# Mutating a minibinder against CITRX2

The target is the chloroplastic thioredoxin-like protein CITRX2 from Nicotiana benthamiana.

Target sequence: EDYLVKKVSAKDIQELIKGERNVPLIIDFYATWCGPCILMAQELEMLAVEYESNALIVKVDTDDEYEFARDMQVRGLPTLYFISPDPNKDAIRTEGLIPIQMMRDIINNDL

Starting minibinder sequence: SDDEKEALVRRMIDVWAEQAEENPELPDPPEVVSLIPQDDDTYTHSNMGFTLTFRLGDDGEAVVTEAEFNPRRPEYRPVYDALVEEFSR

Predicted complex (target, then binder):
């Protein structure tokens, strides 16, 4: 059974950000050896079920895409980006584990 | 407690800032150092260069109990070594 949150490349993300979409984009920057990242991935799978048609949730391995992660100012892991479909709104960045209710609040109220 | 965790974070940021002054390739210290609770009085910080696990005692003393360095990111070595030494007591 496939997971809902798909691993994507930096090129995939850049195309998603540039392209038109009608739902928020959530990006999980992680590393495979990062224990807290595993916990975040589990939470994001639950979020992906909840928001199936209302958000696009993907993940990026920072060992595979280090330069891109640096360009996105990723430092602590995990790091999430919440990107509105409205190009005039600023992205929201979080670092570390955050409660799933905070993720819902961001998606529902700030994107 | 929250006060003890905040003190740990501040010490980590201070050590990082000192190393960044001496090592231009080292990324700037983060604005926030996330500490993720584990089973007991232990907390984990992870970034792109390393993972450190701390045991935070009742008196606010913090000791690194586990450390893992990412060999793909050698520019993090100075801050990794400094943090391990700072919290080795």
């Amino acid at each position: 059974e496939d997971y809902l949150v798909k691993k994507v490349s930096a090129k995939d993300i850049q195309e998603l950000i540039k392209g038109e979409r009608n739902v928020p984009l959530i990006i999980d920057f992680y590393a495979t050896w990062c224990g807290p990242c595993i916990l975040m991935a589990q939470e994001l799978e639950m979020l992906a079920v909840e928001y199936e048609s209302n958000a696009l949730i993907v993940k990026v391995d920072t060992d595979d895409e280090y330069e891109f992660a640096r360009d996105m100012q990723v430092r602590g892991l995990p790091t999430l980006y919440f990107i509105s479909p409205d190009p005039n709104k600023d992205a929201i960045r979080t670092e570390g584990l955050i409660p799933i209710q905070m993720m819902r609040d961001i998606i529902n109220n700030d994107l | 407690s929250d006060d003890e965790k905040e003190a740990l974070v501040r010490r980590m940021i201070d050590v990082w800032a000192e190393q960044a002054e001496e090592n231009p390739e080292l990324p700037d210290p983060p604005e926030v150092v996330s500490l993720i609770p584990q089973d007991d009085d232990t907390y984990t910080h992870s970034n792109m260069g390393f993972t450190l696990t701390f045991r935070l005692g009742d008196d606010g003393e913090a000791v690194v109990t586990e450390a893992e360095f990412n060999p793909r990111r050698p520019e993090y070595r100075p801050v990794y070594d400094a943090l391990v030494e700072e919290f080795s007591r």

Every structure and every change in binding described here is computed, not measured.

## S46A

Is the S46A variant predicted to be a stronger binder? The binder's Ser46, in its second strand, makes a backbone-to-backbone hydrogen bond with target Leu77.

Yes, it is predicted to be stronger, and it becomes the current lead, on which further mutations are made. Ala46 keeps the bond. The likely advantage is that a methyl group suits this rather nonpolar spot better than a hydroxyl does.

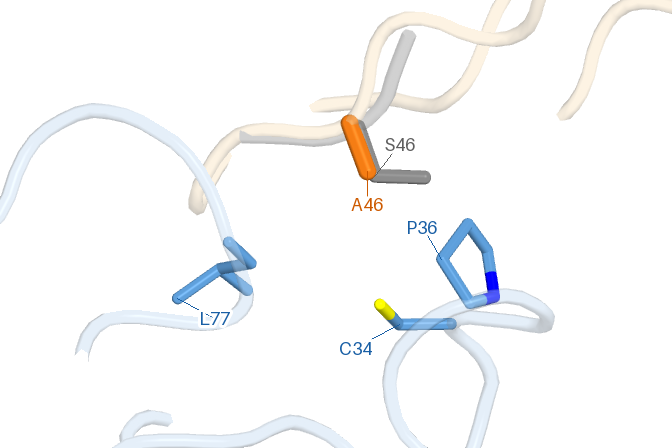
S46A beside target Cys34, Pro36 and Leu77, with the old side chain gray, the new one orange and target residues blue. These views use one predicted model apiece and draw its polar contacts as dashes; the description keeps to bonds found in a majority of the models.

## F50L

Would F50L hurt how the binder sticks to its target? Binder Phe50, in the third strand, only grazes target Trp33.

Yes, it is predicted to hurt, so Phe50 stays. Leu50 brushes Trp33 just as lightly, so the contacts don't explain the loss. The aromatic ring may help support the binder's own fold.

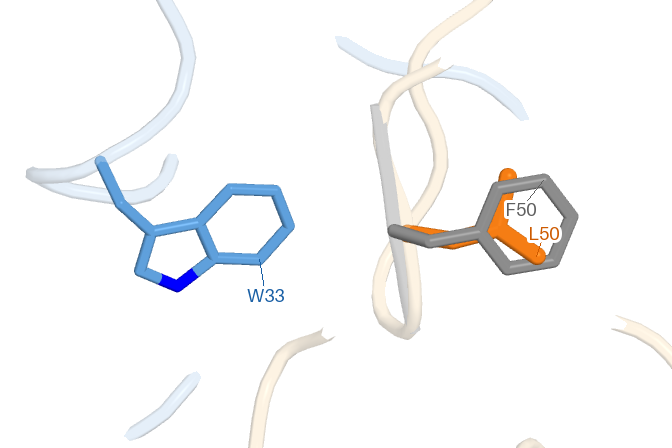
F50L next to target Trp33.

## A46S/M48G/R73N

True or false: relative to the current lead, A46S/M48G/R73N would favor binding. Binder Ala46 pairs with the backbone of target Leu77. In the binder's loops, Met48 nestles among target Thr62, Tyr66, Ala69, Arg70, Val74 and Leu77, while Arg73 leans on target Tyr66.

False; predicted binding is far worse, and the variant is dropped. It cannot be placed reliably on the target. Emptying the methionine's pocket is a plausible cause, though the three mutations can't be separated here.

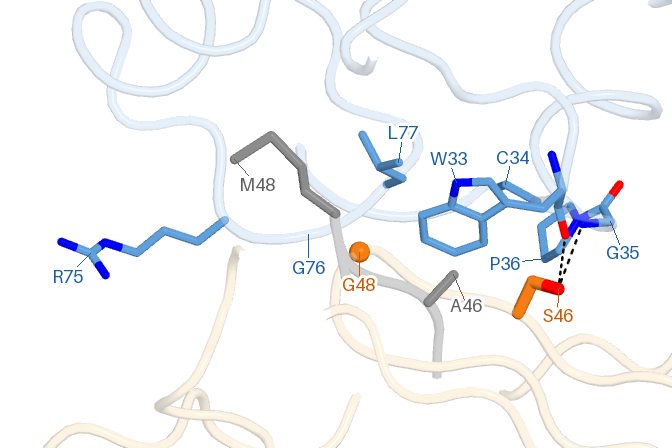
M48G and A46S with target Trp33, Cys34, Gly35, Pro36, Arg75, Gly76 and Leu77.

## F50Q

Does F50Q give the target a stronger partner? It puts a polar amide in place of the binder ring that skims target Trp33.

No, a much weaker one is predicted, and the lead stands. Gln50 still skims Trp33, but binder Ser34 loses a hydrogen bond to target Glu95. Since glutamine fares worse than leucine, this position probably needs hydrophobic bulk to hold the binding face in shape.

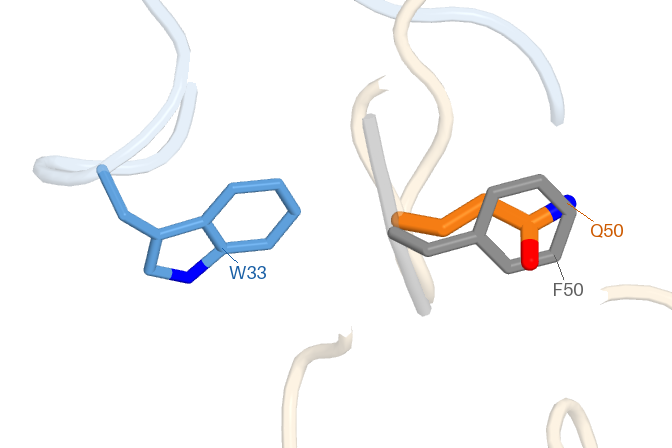
F50Q next to target Trp33.

## R72G

What does R72G do to the strength of the complex? Binder Arg72, in a loop, lies against target Asp63 and hydrogen-bonds to its backbone.

It weakens the modelled complex sharply, so Arg72 is retained. Gly72 has no lasting contact with the target, and a new hydrogen bond from binder Ser34 to the backbone of target Glu95 doesn't compensate. The cost likely comes from losing both packing and a positive charge beside an aspartate, and glycine may also loosen the loop.

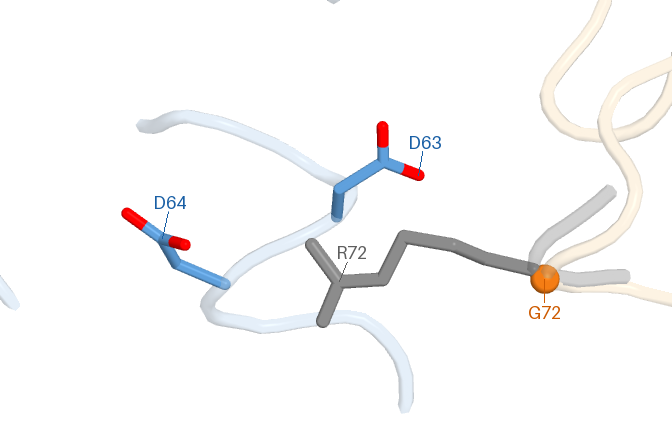
R72G with target Asp63 and Asp64.

## P30S

Would the P30S variant bind more weakly than the current lead, or more strongly? Pro30 sits in a binder loop, in glancing contact with target Arg75.

More weakly, by prediction, so it is set aside. Ser30 makes no consistent target contact. Binder Glu31 gains a salt bridge with target Arg75 and binder Val32 settles against the same residue, but binder Ser34 loses its hydrogen bond to target Glu95. Proline's stiffness may be worth more than the added contacts.

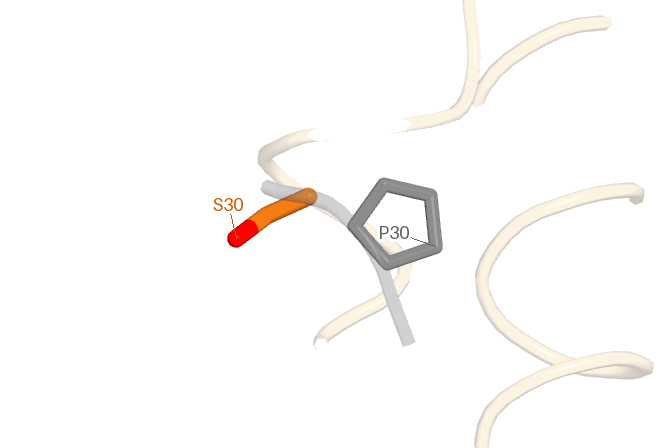
P30S, with the old binder laid onto the new pose and no target residue near enough to draw.

## S1G/P29K/T51S

Is the S1G/P29K/T51S variant a stronger binder? The binder's N-terminal Ser1 has no regular contact with the target. Its loop residue Pro29 brushes target Arg75, and its third-strand Thr51 just reaches target Trp33 and Cys34.

Yes, it is predicted to be stronger, and all three mutations join the lead. Neither Gly1 nor Lys29 holds a target contact, and Ser51 only grazes Trp33. The contacts don't account for the gain, and no single mutation can take the credit.

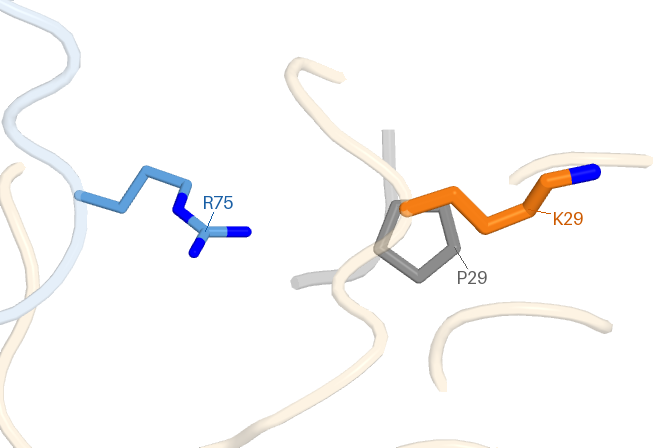
P29K near target Arg75.

## I36M/N47R/R72M

Would I36M/N47R/R72M hurt the binder's grip? Its Ile36, in the first strand, rests on target Pro36, Gly96 and Leu97. Its Asn47, in the second, lightly touches target Trp33, Arg75, Gly76 and Leu77, and its Arg72 lies against target Asp63.

Yes, it is predicted to hurt badly, and none of the three is kept. No dependable binding arrangement emerges. Disturbing several parts of the interface at once may be too much, but each mutation's share is unknown.

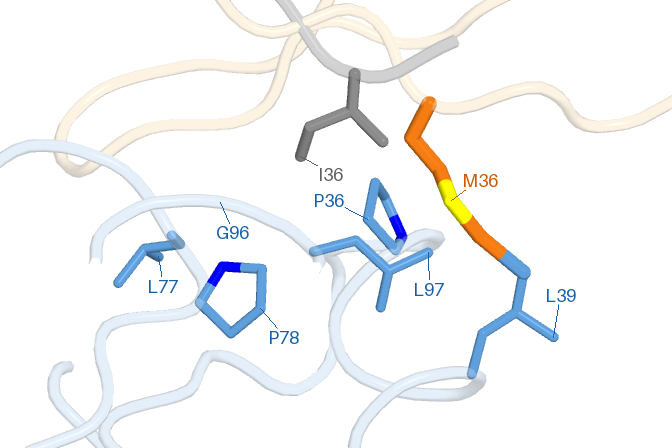
I36M among target Pro36, Leu39, Leu77, Pro78, Gly96 and Leu97.

## A46D/M48P/R72G

True or false: A46D/M48P/R72G would favor binding over the current lead. Binder Ala46 and Met48 make backbone hydrogen bonds with target Leu77 and Arg75, respectively. Met48 also fills its pocket, and binder Arg72 meets target Asp63.

False; it is expected to disfavor binding heavily, and the lead is unchanged. The variant's position on the target is uncertain. R72G was already costly alone, and a charge at position 46 and a proline at 48 could both upset the backbone pairing.

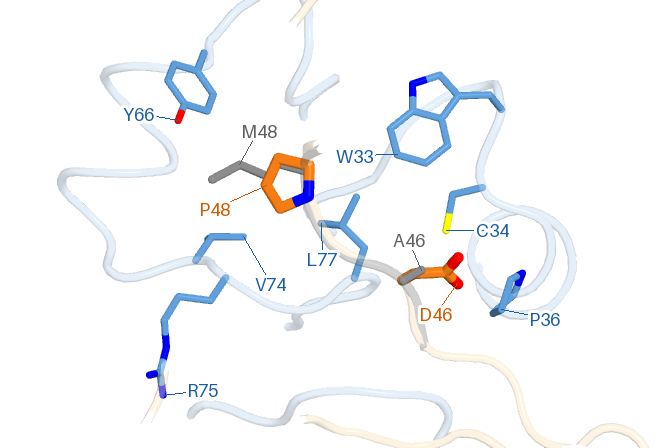
M48P and A46D laid onto the earlier design's pose, with target Trp33, Cys34, Pro36, Tyr66, Val74, Arg75 and Leu77.

## P30R

Does P30R offer the target a stronger partner than the current lead? The binder's loop proline, at the fringe of target Arg75, becomes a long, positively charged residue.

No, the prediction is a weaker partner, so Pro30 remains. Arg30 finds no stable contact, and binder Ser34 no longer rests against target Glu95. Serine and arginine are very different yet both fall short, which suggests that the loop benefits from proline's constrained backbone.

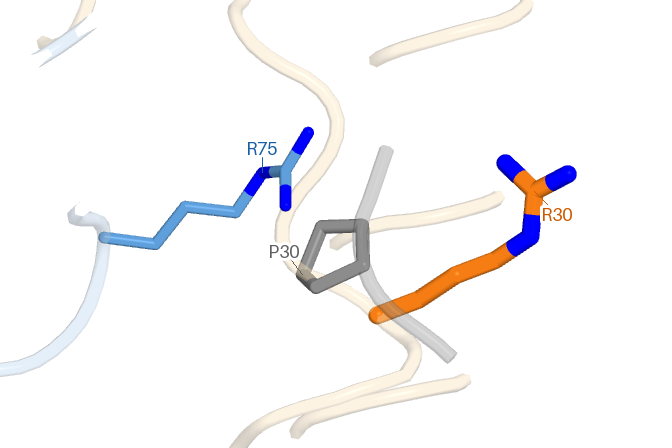
P30R near target Arg75.

## M48P

What does M48P alone do to the strength of the complex? Binder Met48 contacts target Thr62, Tyr66, Ala69, Arg70, Val74 and Leu77, and its backbone bonds to that of target Arg75.

It greatly weakens predicted binding and is discarded. Pro48 reaches only Tyr66 and Leu77, and the backbone bond is gone. Proline is short and has no backbone NH to donate, so it probably fails at both of methionine's jobs.

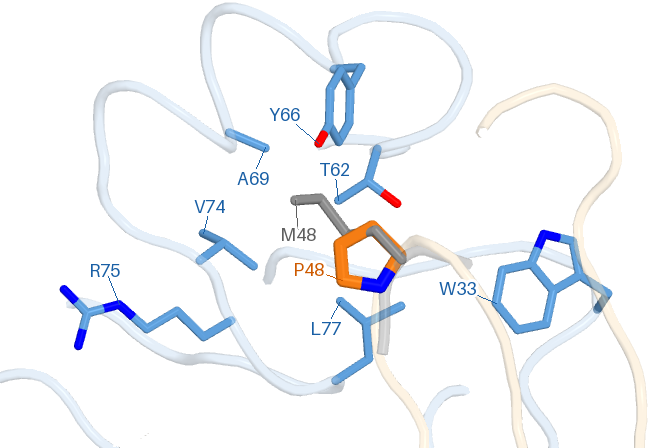
M48P with target Trp33, Thr62, Tyr66, Ala69, Val74, Arg75 and Leu77.

## N47D

Would the N47D variant be a weaker binder than the current lead, or a stronger one? Binder Asn47 makes only light contact with target Trp33, Arg75, Gly76 and Leu77.

Weaker, according to the prediction, so Asn47 stays. Asp47 touches the same residues just as lightly, leaving the result unexplained by contacts. One possibility is that a charge is costly to shield from water so close to the paired backbones.

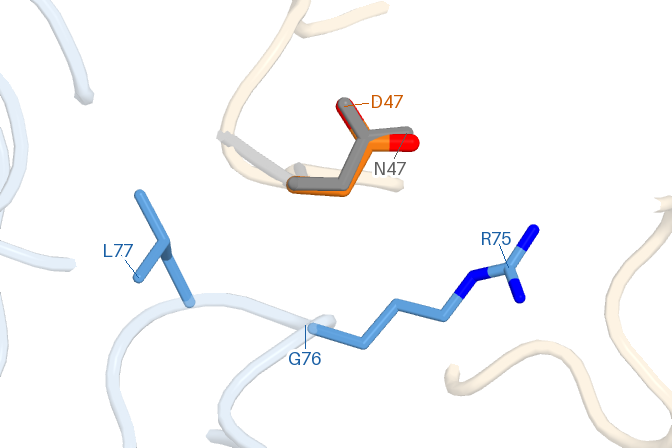
N47D beside target Arg75, Gly76 and Leu77.

## M48K/S51W/N70Y

Is the M48K/S51W/N70Y variant a stronger binder? Binder Met48 occupies the pocket beside target Tyr66, and binder Ser51 grazes target Trp33. Asn70, in a binder loop, sits against that tryptophan and hydrogen-bonds to target Asp63.

No, it is predicted to be far weaker and goes no further. No trustworthy model of the complex results. Lysine would bring a charge into a largely nonpolar pocket, and the new rings might crowd Trp33; any of these could contribute.

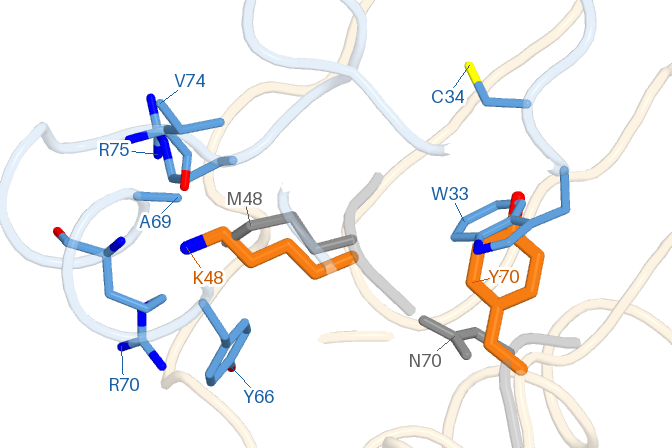
M48K and N70Y laid onto the earlier design's pose, with target Trp33, Cys34, Tyr66, Ala69, Arg70, Val74 and Arg75.

## F50W/N70Y/R73K

Would F50W/N70Y/R73K hurt binding? Binder Phe50 skims target Trp33, binder Asn70 bridges target Trp33 and Asp63, and binder Arg73 leans on target Tyr66.

Yes, a large loss is predicted, and the lead holds. The variant settles into no convincing position, so its contacts can't be read. Larger rings near Trp33 may be hard to fit, although the lysine could matter too.

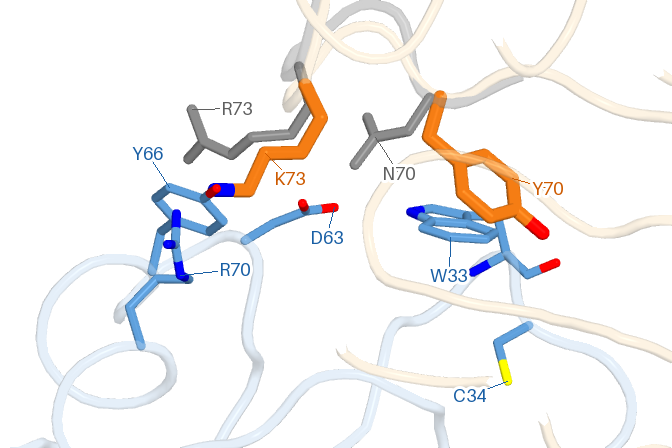
N70Y and R73K laid onto the earlier design's pose, with target Trp33, Cys34, Asp63, Tyr66 and Arg70.

## N70W

Does N70W give the target a stronger partner? Binder Asn70 lies against target Trp33 while hydrogen-bonding to target Asp63.

No, a far weaker one by prediction, so Asn70 is kept. Yet Trp70 presses on both residues and still hydrogen-bonds to Asp63, while binder Arg73 gains a salt bridge with Asp63 and a hydrogen bond to its backbone. These contacts don't explain the drop. Perhaps making room for the bulky ring strains the loop.

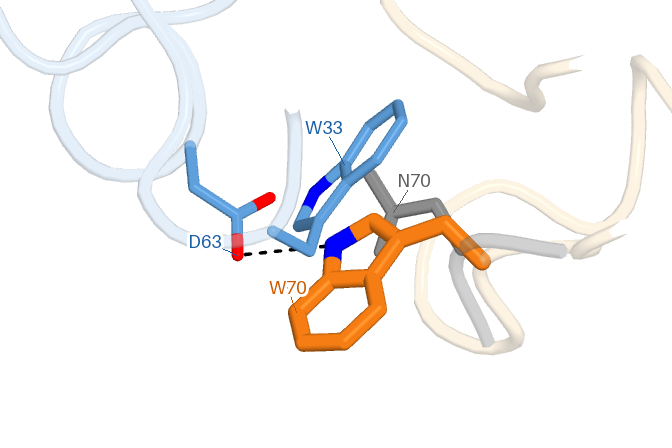
N70W with target Trp33 and Asp63.

## E68V

True or false: relative to the current lead, E68V would favor binding. Binder Glu68, in the fourth strand, only just reaches target Trp33.

True; predicted binding improves, and E68V joins the lead. Val68 now sits snugly against Trp33. A small hydrophobic side chain probably suits the indole ring better than a carboxylate does, and valine is also at home in a strand.

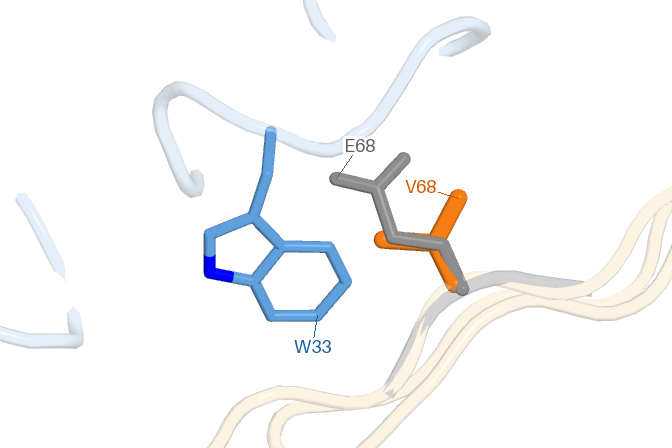
E68V next to target Trp33.

## R72E

What does R72E do to the strength of the complex? It reverses the charge of binder Arg72, which rests against target Asp63.

It weakens the predicted complex and is not adopted. Glu72 still lies against Asp63, but the two negative charges likely repel. The loss is milder than with glycine in an earlier lead, suggesting that both side-chain packing and charge count here.

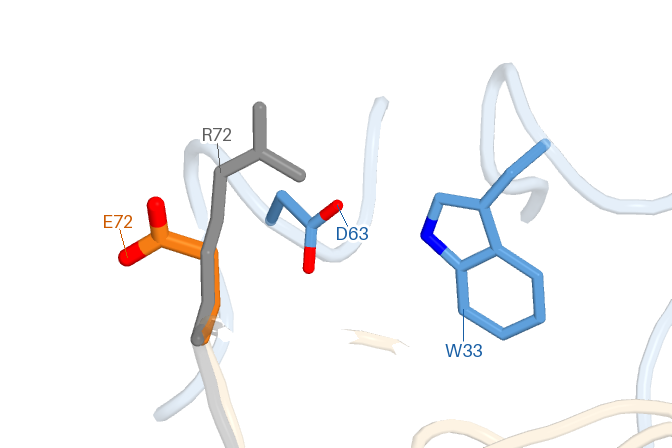
R72E with target Trp33 and Asp63.

## The resulting design

The best design carries S1G/P29K/S46A/T51S/E68V and is predicted to bind far better than the starting minibinder, with a confidently modelled interface.

Final sequence: GDDEKEALVRRMIDVWAEQAEENPELPDKPEVVSLIPQDDDTYTHANMGFSLTFRLGDDGEAVVTEAVFNPRRPEYRPVYDALVEEFSR

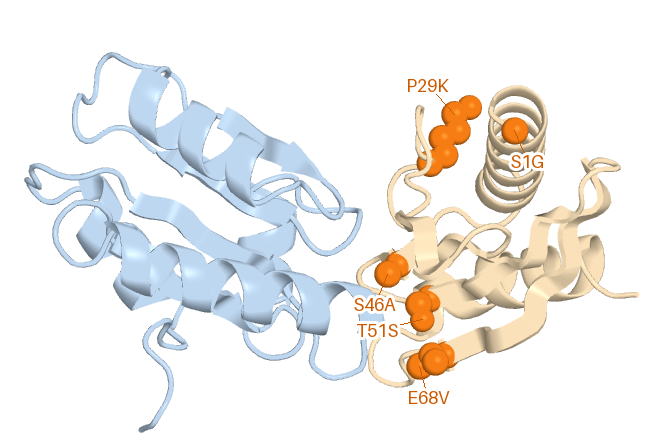
The whole final complex, with the target pale blue, the binder pale orange and side chains that differ from the start as orange spheres.

## What CITRX2 wants from a binder

The predictions favor a binder that pairs its backbone with target Leu77 and Arg75, here through Ala46 and Met48. Position 46 does better with alanine than serine, and position 47 with neutral asparagine than aspartate. Position 48 appears to need a long, nonpolar side chain for the pocket lined by target Thr62, Tyr66, Ala69, Arg70, Val74 and Leu77.

Around target Trp33 and Asp63, the favored binder residues are a compact hydrophobic Val68, a small hydrogen-bonding Asn70 and a positive Arg72. Elsewhere in the model, binder Ile36 covers target Pro36, Gly96 and Leu97, with binder Thr44 also on that proline. Binder Ser34 bonds to target Glu95, and binder Arg73 and Glu75 engage target Tyr66. None of these five was mutated alone, so their preferences remain open.

The predictions argue against proline at binder position 48, a bulky ring at 70, and glycine or an acid at 72. They also favor keeping binder Phe50 and Pro30, which hardly meet the target but may shape the surface that does. Extra contacts alone are a poor guide: both P30S and N70W add some and still lower predicted binding.